The target is a tail assembly chaperone from Nocardia, or possibly one domain of it. Its site spans helices bearing both hydrophobic and acidic side chains, a short glycine-containing loop, and a long acidic loop near the C-terminus. The starting design is a helical minibinder of 89 residues that meets this site mainly through its third helix.

Target sequence: MAAKKVAKPVSRWEALKREAKKNYSAPDPYVFDGANPPVEITAPDTLERSLALASMLDSRGGIAIRDMEPMILALVGRDAFPVVWDAIRDEPVDVAMALIDDINRHFDAVPDAGADDLPGGESAS

Starting binder sequence: SDEAAELRERLREAGFEIIARAGSGEEAEREFAEVFRALSAEFRRLQREAKRRGDRERAREVYLNYLVFRMLAAHLTRLMRAVFALRRR

The two are predicted to dock like this:
């Protein structure tokens, strides 16, 4: 029996993907445990999520709270978004911002900022 | 706020300027980290000022824009690494 397509696909497309990804190592996922079972959020480095984030980052104006939904979608991805949104949509907005911060820090490539890295949460006093 | 958006624009401009000028990836990242820290301190000042006035809505807006600013910093750091990996000799 010759190899089935599924069993042994050495298509030009598969070969291209394999070569393009030969040095790629996926970062550890962020584990969102605000859901049961927990949901893994992968790094936002797929084409779709990268372009969505790039579009937001290239914005010239300030980011308003109303822009948070598409921002979170791009950050967590289509697969995790419904679960994440269900967990945060009825919470104070500060919860969503804390989650964004936590995910960013998990995937953060920026060097250690030290004491300047914490602009502060919502300290009451 | 225009002030918060301006800080993100300053980070973007500094990042591309550093990529164009730096002699090595290590130099680029070190210099960019200094810019990132300086601009982060300005975000902290804006947030503290809003909190001091009791303006919770502004403090949240500043913080949200800081999160986006930090995302841009991570993006530019990755760009620097890629660019200088291609330039190495």
């Amino acid at each position: 029996m010759a190899a089935k397509k599924v069993a042994k696909p050495v298509s030009r497309w598969e070969a291209l993907k394999r070569e393009a990804k030969k040095n790629y190592s996926a970062p550890d996922p962020y584990v969102f445990d605000g859901a049961n079972p927990p949901v893994e959020i992968t790094a936002p480095d797929t084409l779709e999520r990268s372009l969505a984030l790039a579009s937001m980052l290239d914005s010239r104006g300030g980011i308003a709270i109303r822009d948070m939904e598409p921002m979170i979608l791009a950050l967590v991805g289509r697969d995790a978004f419904p679960v994440v949104w269900d967990a945060i949509r009825d919470e104070p907005v500060d919860v969503a911002m804390a989650l964004i911060d936590d995910i960013n820090r998990h995937f953060d490539a920026v060097p250690d900022a030290g004491a300047d890295d914490l602009p502060g949460g919502e300290s009451a006093s | 706020s225009d002030e918060a958006a301006e800080l993100r624009e300053r980070l973007r401009e500094a990042g591309f300027e550093i990529i164009a000028r730096a002699g090595s990836g290590e130099e680029a990242e070190r210099e960019f980290a200094e810019v990132f820290r300086a601009l982060s301190a300005e975000f902290r000042r804006l947030q503290r000022e809003a909190k001091r006035r009791g303006d919770r809505e502004r403090a949240r807006e500043v913080y949200l824009n800081y999160l986006v600013f930090r995302m841009l910093a991570a993006h530019l750091t990755r760009l620097m690494r890629a660019v200088f990996a291609l330039r190495r000799r």

All structures and binding outcomes here are computed predictions, not measurements. Each trial makes substitutions in the template, meaning the best design so far, and is compared with it. Substituted residues always belong to the binder.

Is predicted binding preserved, improved or reduced following Ala33Lys and Leu72Lys? Improved, and this variant becomes the template. In the third helix, Leu72 lies against target Leu57, whereas Lys72 forms a salt bridge with neighboring target Asp58. Binder Val68 picks up the leucine contact, so a charge pair is added without leaving that hydrophobic residue bare. This is the likelier source of the gain, since position 33 in the second helix touches target Pro111 either way.

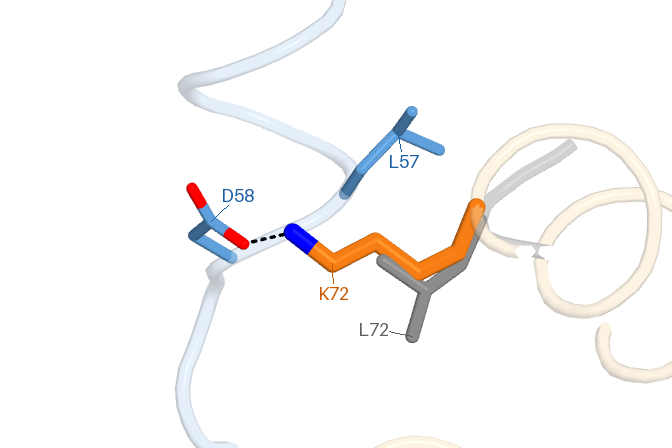
Leu72Lys is shown near target Leu57 and Asp58, with the old side chain gray, the new one orange and target residues blue. Here and below, any dashes link polar atoms that lie close in one sampled model; only those that persist from model to model count as bonds in the text.

Is the variant with Arg8His and Leu64Glu expected to bind the target worse? Yes, worse, so the template stays. In the first helix, Arg8 hydrogen-bonds to the backbone of target Leu57, Ser59 and Gly61, while the shorter histidine only rests on Gly61. Leu64 in the third helix sits against target Ile63, Ile65 and Met68. Glutamate gives up that packing and brings its negative charge near target Asp94, where repulsion may contribute to the accompanying shift in pose.

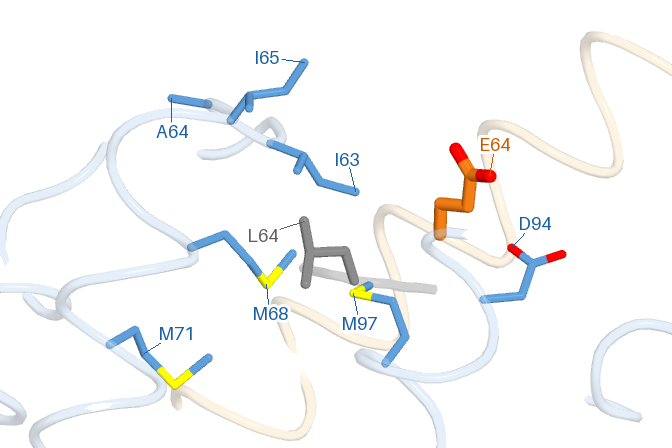
Leu64Glu is shown with target Ile63, Ile65, Met68 and Asp94.

After Gln47Tyr, Tyr63Leu and His75Gln, does the modeled binder attach better than before? No, it attaches less well, and the template stands. Tyr47 in the second helix keeps contact with target Leu118 but loses glutamine's hydrogen bond to the Pro119 backbone. In the third helix, Leu63 retains most of tyrosine's partners but misses target Gly120, and Gln75 only grazes target Leu57, which histidine leans on. These small losses may add up, but none can be singled out.

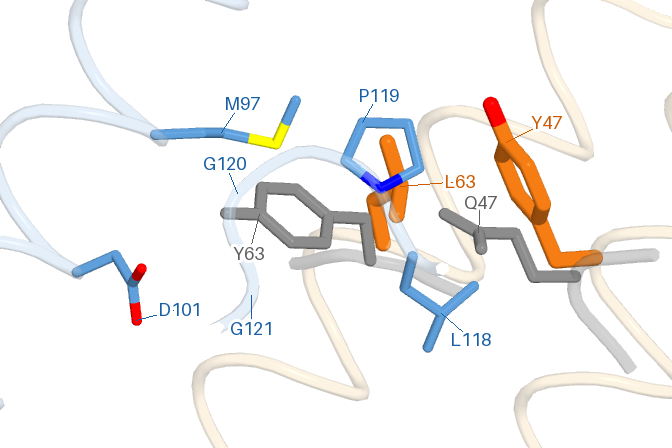
Tyr63Leu and Gln47Tyr are shown with target Met97, Leu118, Pro119 and Gly120.

Do Arg56Gln and Arg78Pro preserve, improve or reduce predicted binding? They reduce it and are dropped. Neutral Gln56 cannot maintain arginine's salt bridge with target Glu122. Arg78 has little contact to lose, but proline lacks the backbone NH that a helix needs and may distort the third helix. The pose shifts, and binder Arg8 loses hydrogen bonds to the target.

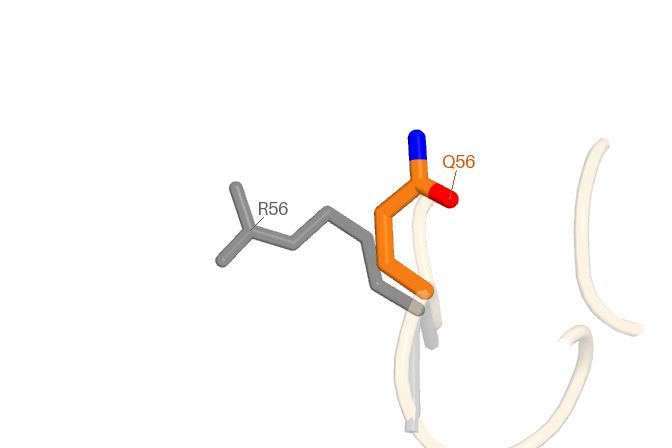
Arg56Gln is shown with the old binder laid onto the new pose and no target residue close enough to draw.

Is the variant with Ala5Gly, Leu64Lys and Met71Phe predicted to bind worse? No, about equally, and the template is unchanged. Gly5 loses alanine's touch on target Gly61. Lys64 leaves leucine's hydrophobic partners but forms a salt bridge with target Asp94, the residue that glutamate would repel. In a shifted pose, Phe71 in the third helix keeps contact with target Met71 and trades target Leu57 and Asn104 for Ile63 and Ile100. Gains and losses may be canceling.

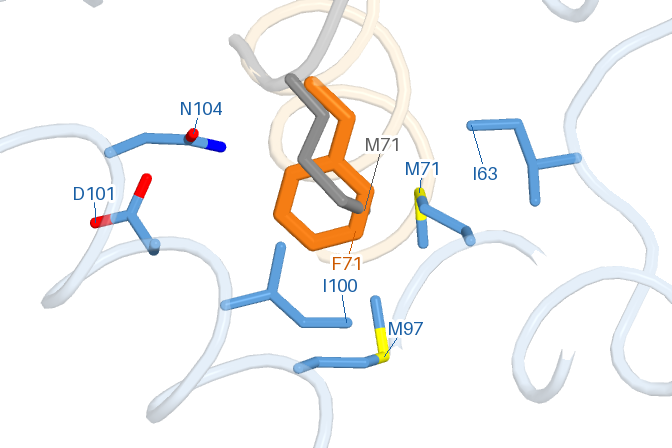
Met71Phe is shown with target Ile63, Met71, Ile100 and Asn104, the old binder laid onto the new pose.

With Glu61Asp and Tyr66Arg, is the binder expected to attach better? No, far less well, so neither is kept. Position 61 scarcely reaches the target in either form. Tyr66 in the third helix hydrogen-bonds to target Asp117 and lies against Leu118, whereas arginine bonds only to the Asp117 backbone. Binder Phe43 also loses target Leu118, suggesting that this acidic loop needs hydrophobic support that a positive charge cannot replace.

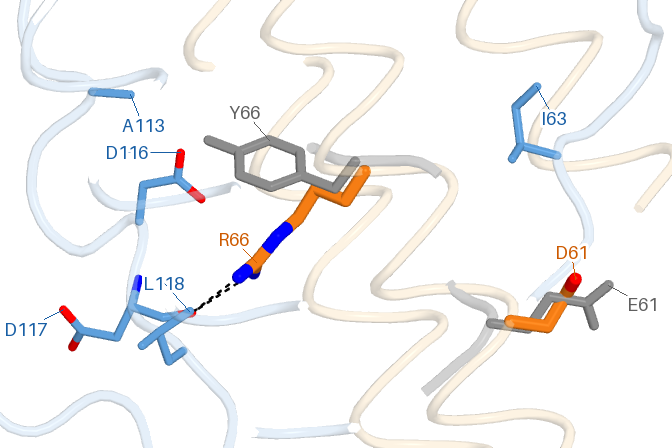
Tyr66Arg and Glu61Asp are shown with target Ile63, Asp117 and Leu118.

Following Gln47Ala and Asn65Ile, is modeled binding preserved, improved or reduced? Greatly reduced, and the template remains. Alanine is too short to keep glutamine's hold on target Leu118 and Pro119. Asn65 in the third helix touches target Gly62 and hydrogen-bonds to the Ile63 backbone, while isoleucine has no polar side-chain group and makes no lasting contact. Loosening both target loops at once may explain the size of the loss.

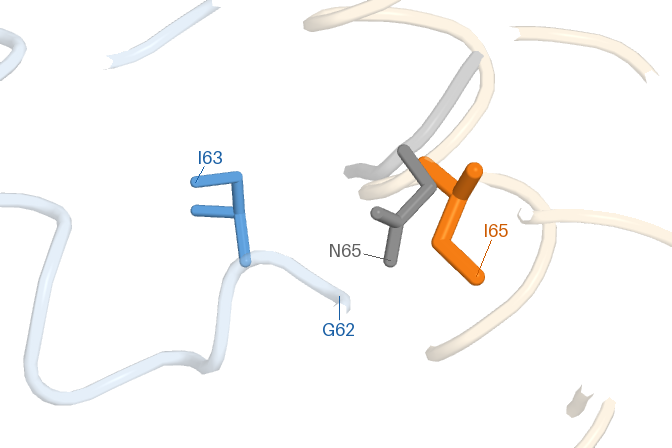
Asn65Ile is shown with target Gly62 and Ile63.

Is the variant with Phe43Met and Leu64Val expected to bind worse? Yes, far worse, and it is discarded. Methionine in the second helix keeps phenylalanine's contact with target Leu118. Valine, however, loses target Ile63, Ile65 and Met68 and merely brushes Met97. Being shorter than leucine and less comfortable in a helix, it is the more probable cause.

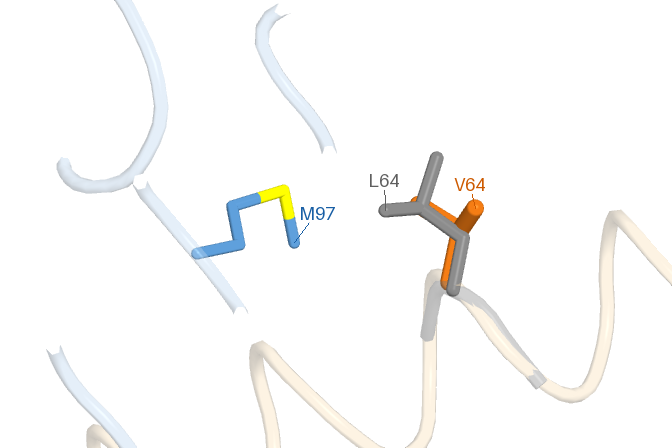
Leu64Val is shown with target Met97, the old binder laid onto the new pose.

After Arg60Lys and Arg81Gln, does the binder attach better in the model? No, less well, so the template stays. Lys60 in the third helix reproduces arginine's salt bridge with target Asp94 and its packing on Val93 and Met97. Gln81 loses only a faint touch on target Ala109, and binder Gln47 slips off target Pro119. These small contact changes do not clearly explain the result.

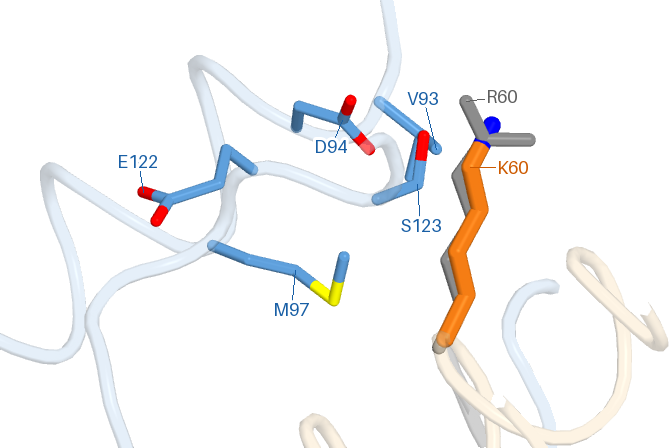
Arg60Lys is shown with target Val93, Asp94 and Met97.

Is predicted binding preserved, improved or reduced by Lys33Ile and Leu64Val? Sharply reduced, and both are set aside. Position 33 still touches target Pro111. This time valine reaches target Ile63 and Met97, but it again misses Ile65 and Met68. Two large losses sharing one substitution strengthen the inference that valine fits poorly here, although neither trial isolates it.

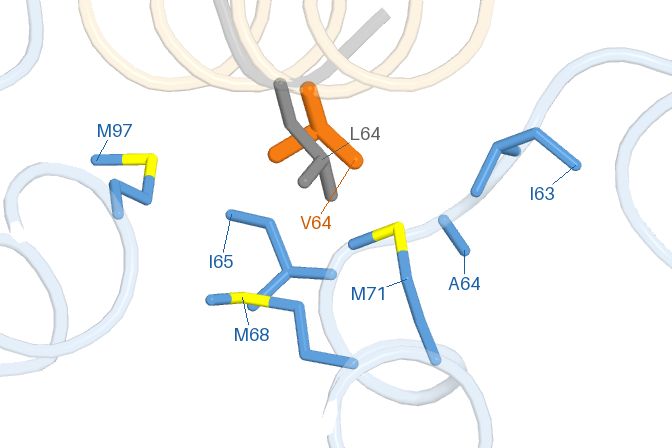
Leu64Val is shown with target Ile63, Ile65, Met68 and Met97.

Is the variant with Arg8Val and Phe36Tyr predicted to bind worse? Yes, worse, leaving the template in place. Like histidine, Val8 touches target Gly61 without arginine's hydrogen bonds to the backbone. In the second helix, Tyr36 keeps target Ala113 but exchanges Val110 for Pro111, and its added hydroxyl finds no hydrogen-bond partner on the target. Either change could be responsible.

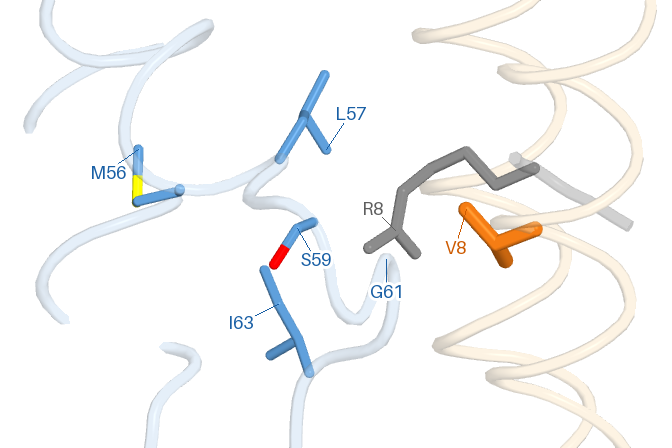
Arg8Val is shown with target Leu57, Ser59 and Gly61.

Given Ala41Ile, Arg44Glu and Gln47Asn, is the binder expected to attach better? No, less well, and none is carried forward. All three lie in the second helix, facing the target's long loop. Ile41 loses alanine's contact with target Asp116, and Asn47 falls short of Leu118 and Pro119. Glu44 gives up arginine's contact with target Asp116 and its bond to the Asp117 backbone. A negative charge is probably unwelcome beside these aspartates.

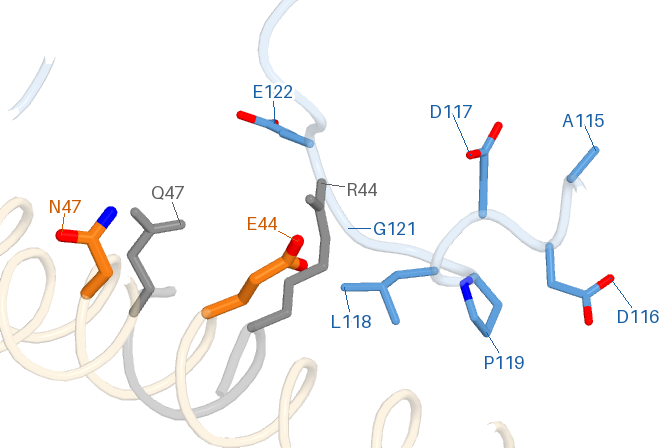
Arg44Glu and Gln47Asn are shown with target Asp116, Asp117, Leu118 and Pro119.

Do Tyr63Ser and Leu67Asn preserve, improve or reduce modeled binding? They reduce it greatly, so the template holds. Tyr63 spans target Met97 and the loop from Leu118 to Gly120, a gap that serine can hardly bridge. One helical turn away, Asn67 keeps target Ile100 and Asp101 but loses leucine's contact with Met97. Small polar side chains appear to leave this hydrophobic surface poorly covered.

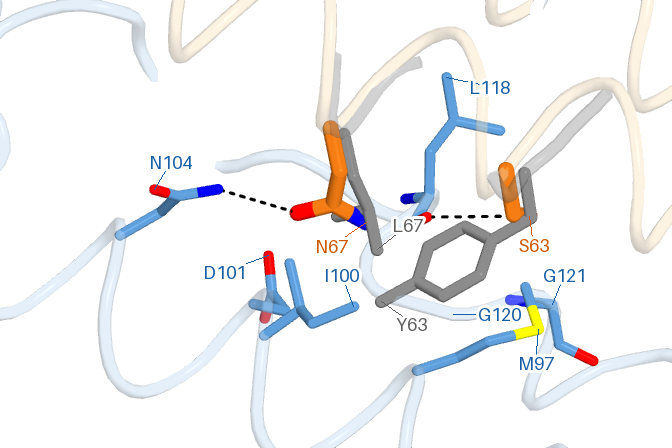
Tyr63Ser and Leu67Asn are shown with target Met97, Ile100, Asp101 and Leu118.

Is the variant with Ala41Phe, Lys51Phe and Leu67Asn expected to bind worse? Yes, much worse, and it is not kept. Phe41 loses target Asp116, while Phe51 settles on target Ala124, which lysine only skims. Asn67 now hydrogen-bonds to target Asn104 but again misses Met97, and several binder hydrogen bonds to the long loop disappear. The new polar contacts seem not to repay these losses.

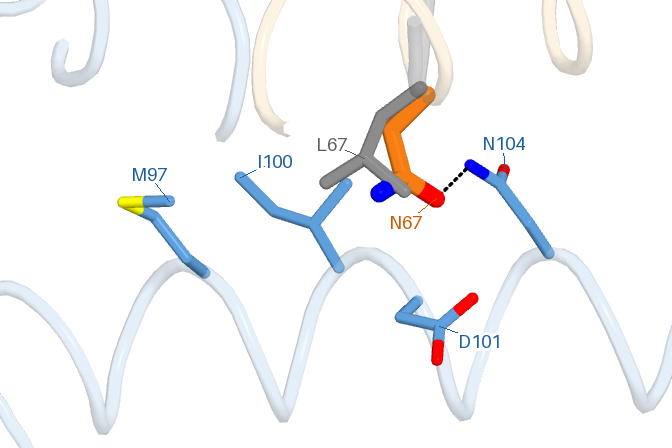
Leu67Asn is shown with target Met97, Ile100, Asp101 and Asn104.

After Leu67Tyr, Met71Phe and His75Gln, is the binder predicted to attach better? Yes, better, and this becomes the template. The pose shifts, with Tyr67 lying on target Met97, Ala98 and Asp101. Phe71 nestles among target Leu53, Met56, Ile63, Met71 and Ile100, which include the isoleucine that position 67 gives up. Gln75 adds target Leu53 to histidine's contact with Leu57. Fuller hydrophobic packing probably outweighs the hydrogen bonds that binder Arg8 loses. Phe71 and Gln75 each appear earlier without a gain, so Tyr67 or the combination may be what matters.

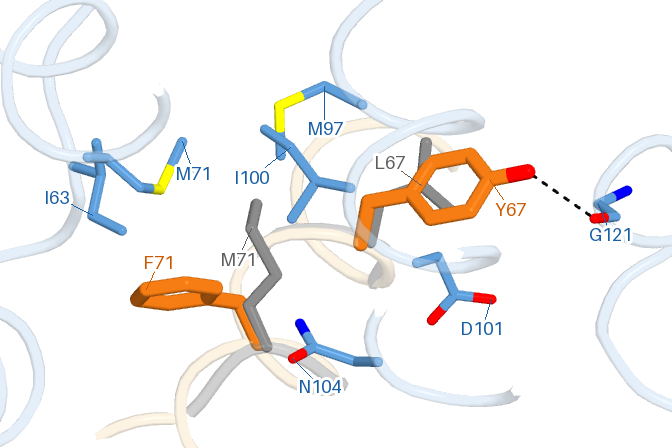
Met71Phe and Leu67Tyr are shown with target Ile63, Met71, Met97, Ile100 and Asp101, the old binder laid onto the new pose.

Is predicted binding preserved, improved or reduced following Arg8Ile and Gln47Tyr? Improved, making this the new template. In the shifted pose, Arg8 and Gln47 hardly touch the target. Ile8 now rests on target Gly61, and Tyr47 lies against target Asp117 and Leu118. Binder Glu9 also gains a salt bridge with target Arg60 and a hydrogen bond to the Gly61 backbone. Earlier replacements at positions 8 and 47 sacrifice hydrogen bonds, whereas these have none to lose, which may explain the different outcome.

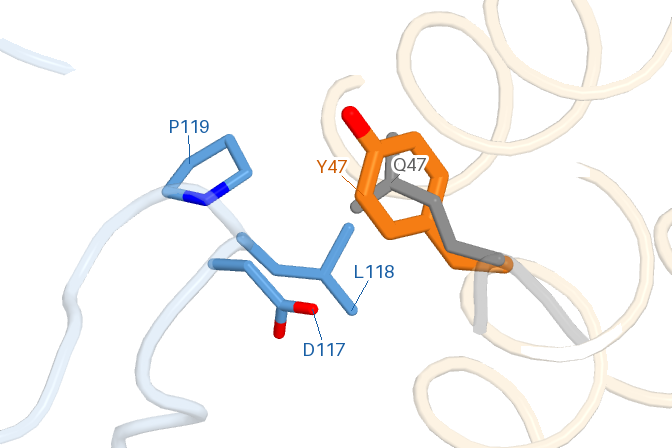
Gln47Tyr is shown with target Asp117, Leu118 and Pro119.

Is the variant with Phe16Ser, Arg60Asp and Arg78Met expected to bind worse? Yes, far worse, so the template stays. Ser16 in the first helix loses phenylalanine's packing on target Leu57. Asp60 breaks the salt bridge with target Asp94, replacing a complementary charge with a like one. Met78 keeps target Ala109 and reaches Pro44, but forfeits arginine's hydrogen bond to Asn104. All three losses may contribute.

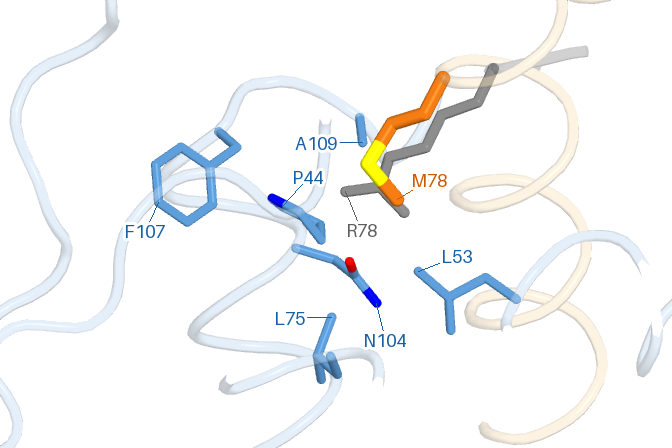
Arg78Met is shown with target Pro44, Asn104 and Ala109.

With Glu9Arg, Tyr67Leu and Phe71Met, does the modeled binder attach better? No, far less well, and the template is retained. Arg9 loses glutamate's bonds to target Arg60 and Gly61, as might be expected of a positive charge facing another. The pose shifts as Leu67 loses target Ala98 and Pro119, and Met71 loses target Leu53, Met56, Ile63 and Ile100. This fits a preference for the aromatic pair, though the charge reversal prevents a clean test.

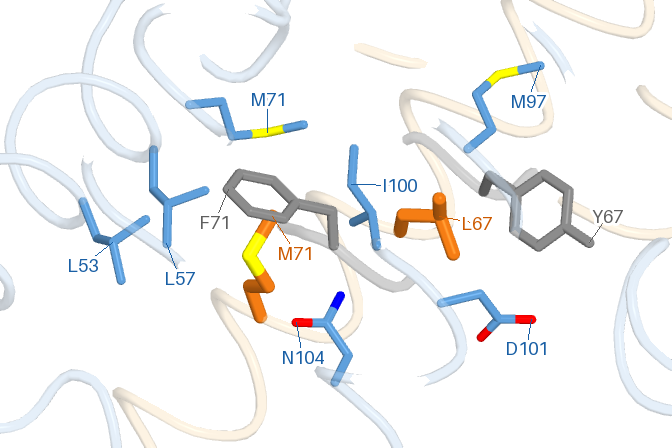
Phe71Met and Tyr67Leu are shown with target Leu53, Leu57, Met71, Met97, Ile100 and Asp101.

The best design carries Arg8Ile, Ala33Lys, Gln47Tyr, Leu67Tyr, Met71Phe, Leu72Lys and His75Gln. It is predicted to bind far better than the starting design, and its interface is modeled with confidence.

Final binder sequence: SDEAAELIERLREAGFEIIARAGSGEEAEREFKEVFRALSAEFRRLYREAKRRGDRERAREVYLNYYVFRFKAAQLTRLMRAVFALRRR

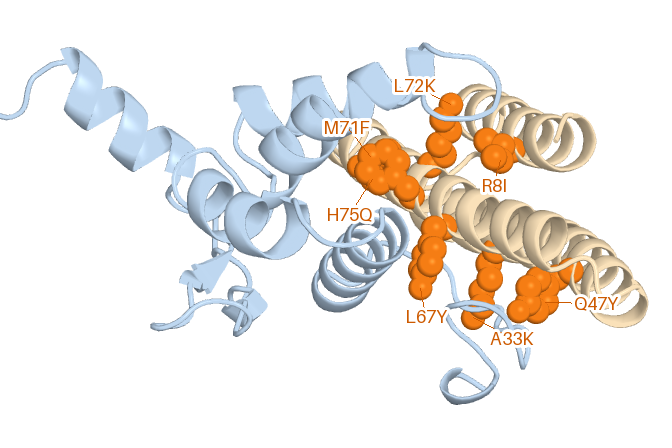
The final complex is shown with the target pale blue, the binder pale orange and the side chains that differ from the start as orange spheres.

For this target, the predictions favor a third helix that covers the hydrophobic surface with large side chains. Binder Phe71 sits among target Leu53, Met56, Ile63, Met71 and Ile100, with Tyr67 over Met97 and Gln75 against Leu53 and Leu57. Tyrosines at binder positions 47, 63 and 66 hold the long loop around target Leu118, while Ile8 and Phe16 rest on target Gly61 and Leu57.

Around this core, the models favor complementary charges and hydrogen bonds: binder Glu9 with target Arg60, binder Arg60 with target Asp94, and binder Arg78 with target Asn104. In the final pose, binder Lys72 bonds to target Ser59 and Gly61 rather than Asp58.

Because the substitutions come in groups, the cautions are inferences too. The predictions disfavor acidic side chains at binder positions 44, 60 and 64, arginine at 9 and 66, valine at 64, small polar residues at 63 and 67, and proline in the third helix. They favor replacing a polar side chain with a bulky, more hydrophobic one where the current pose leaves its hydrogen bonds unused.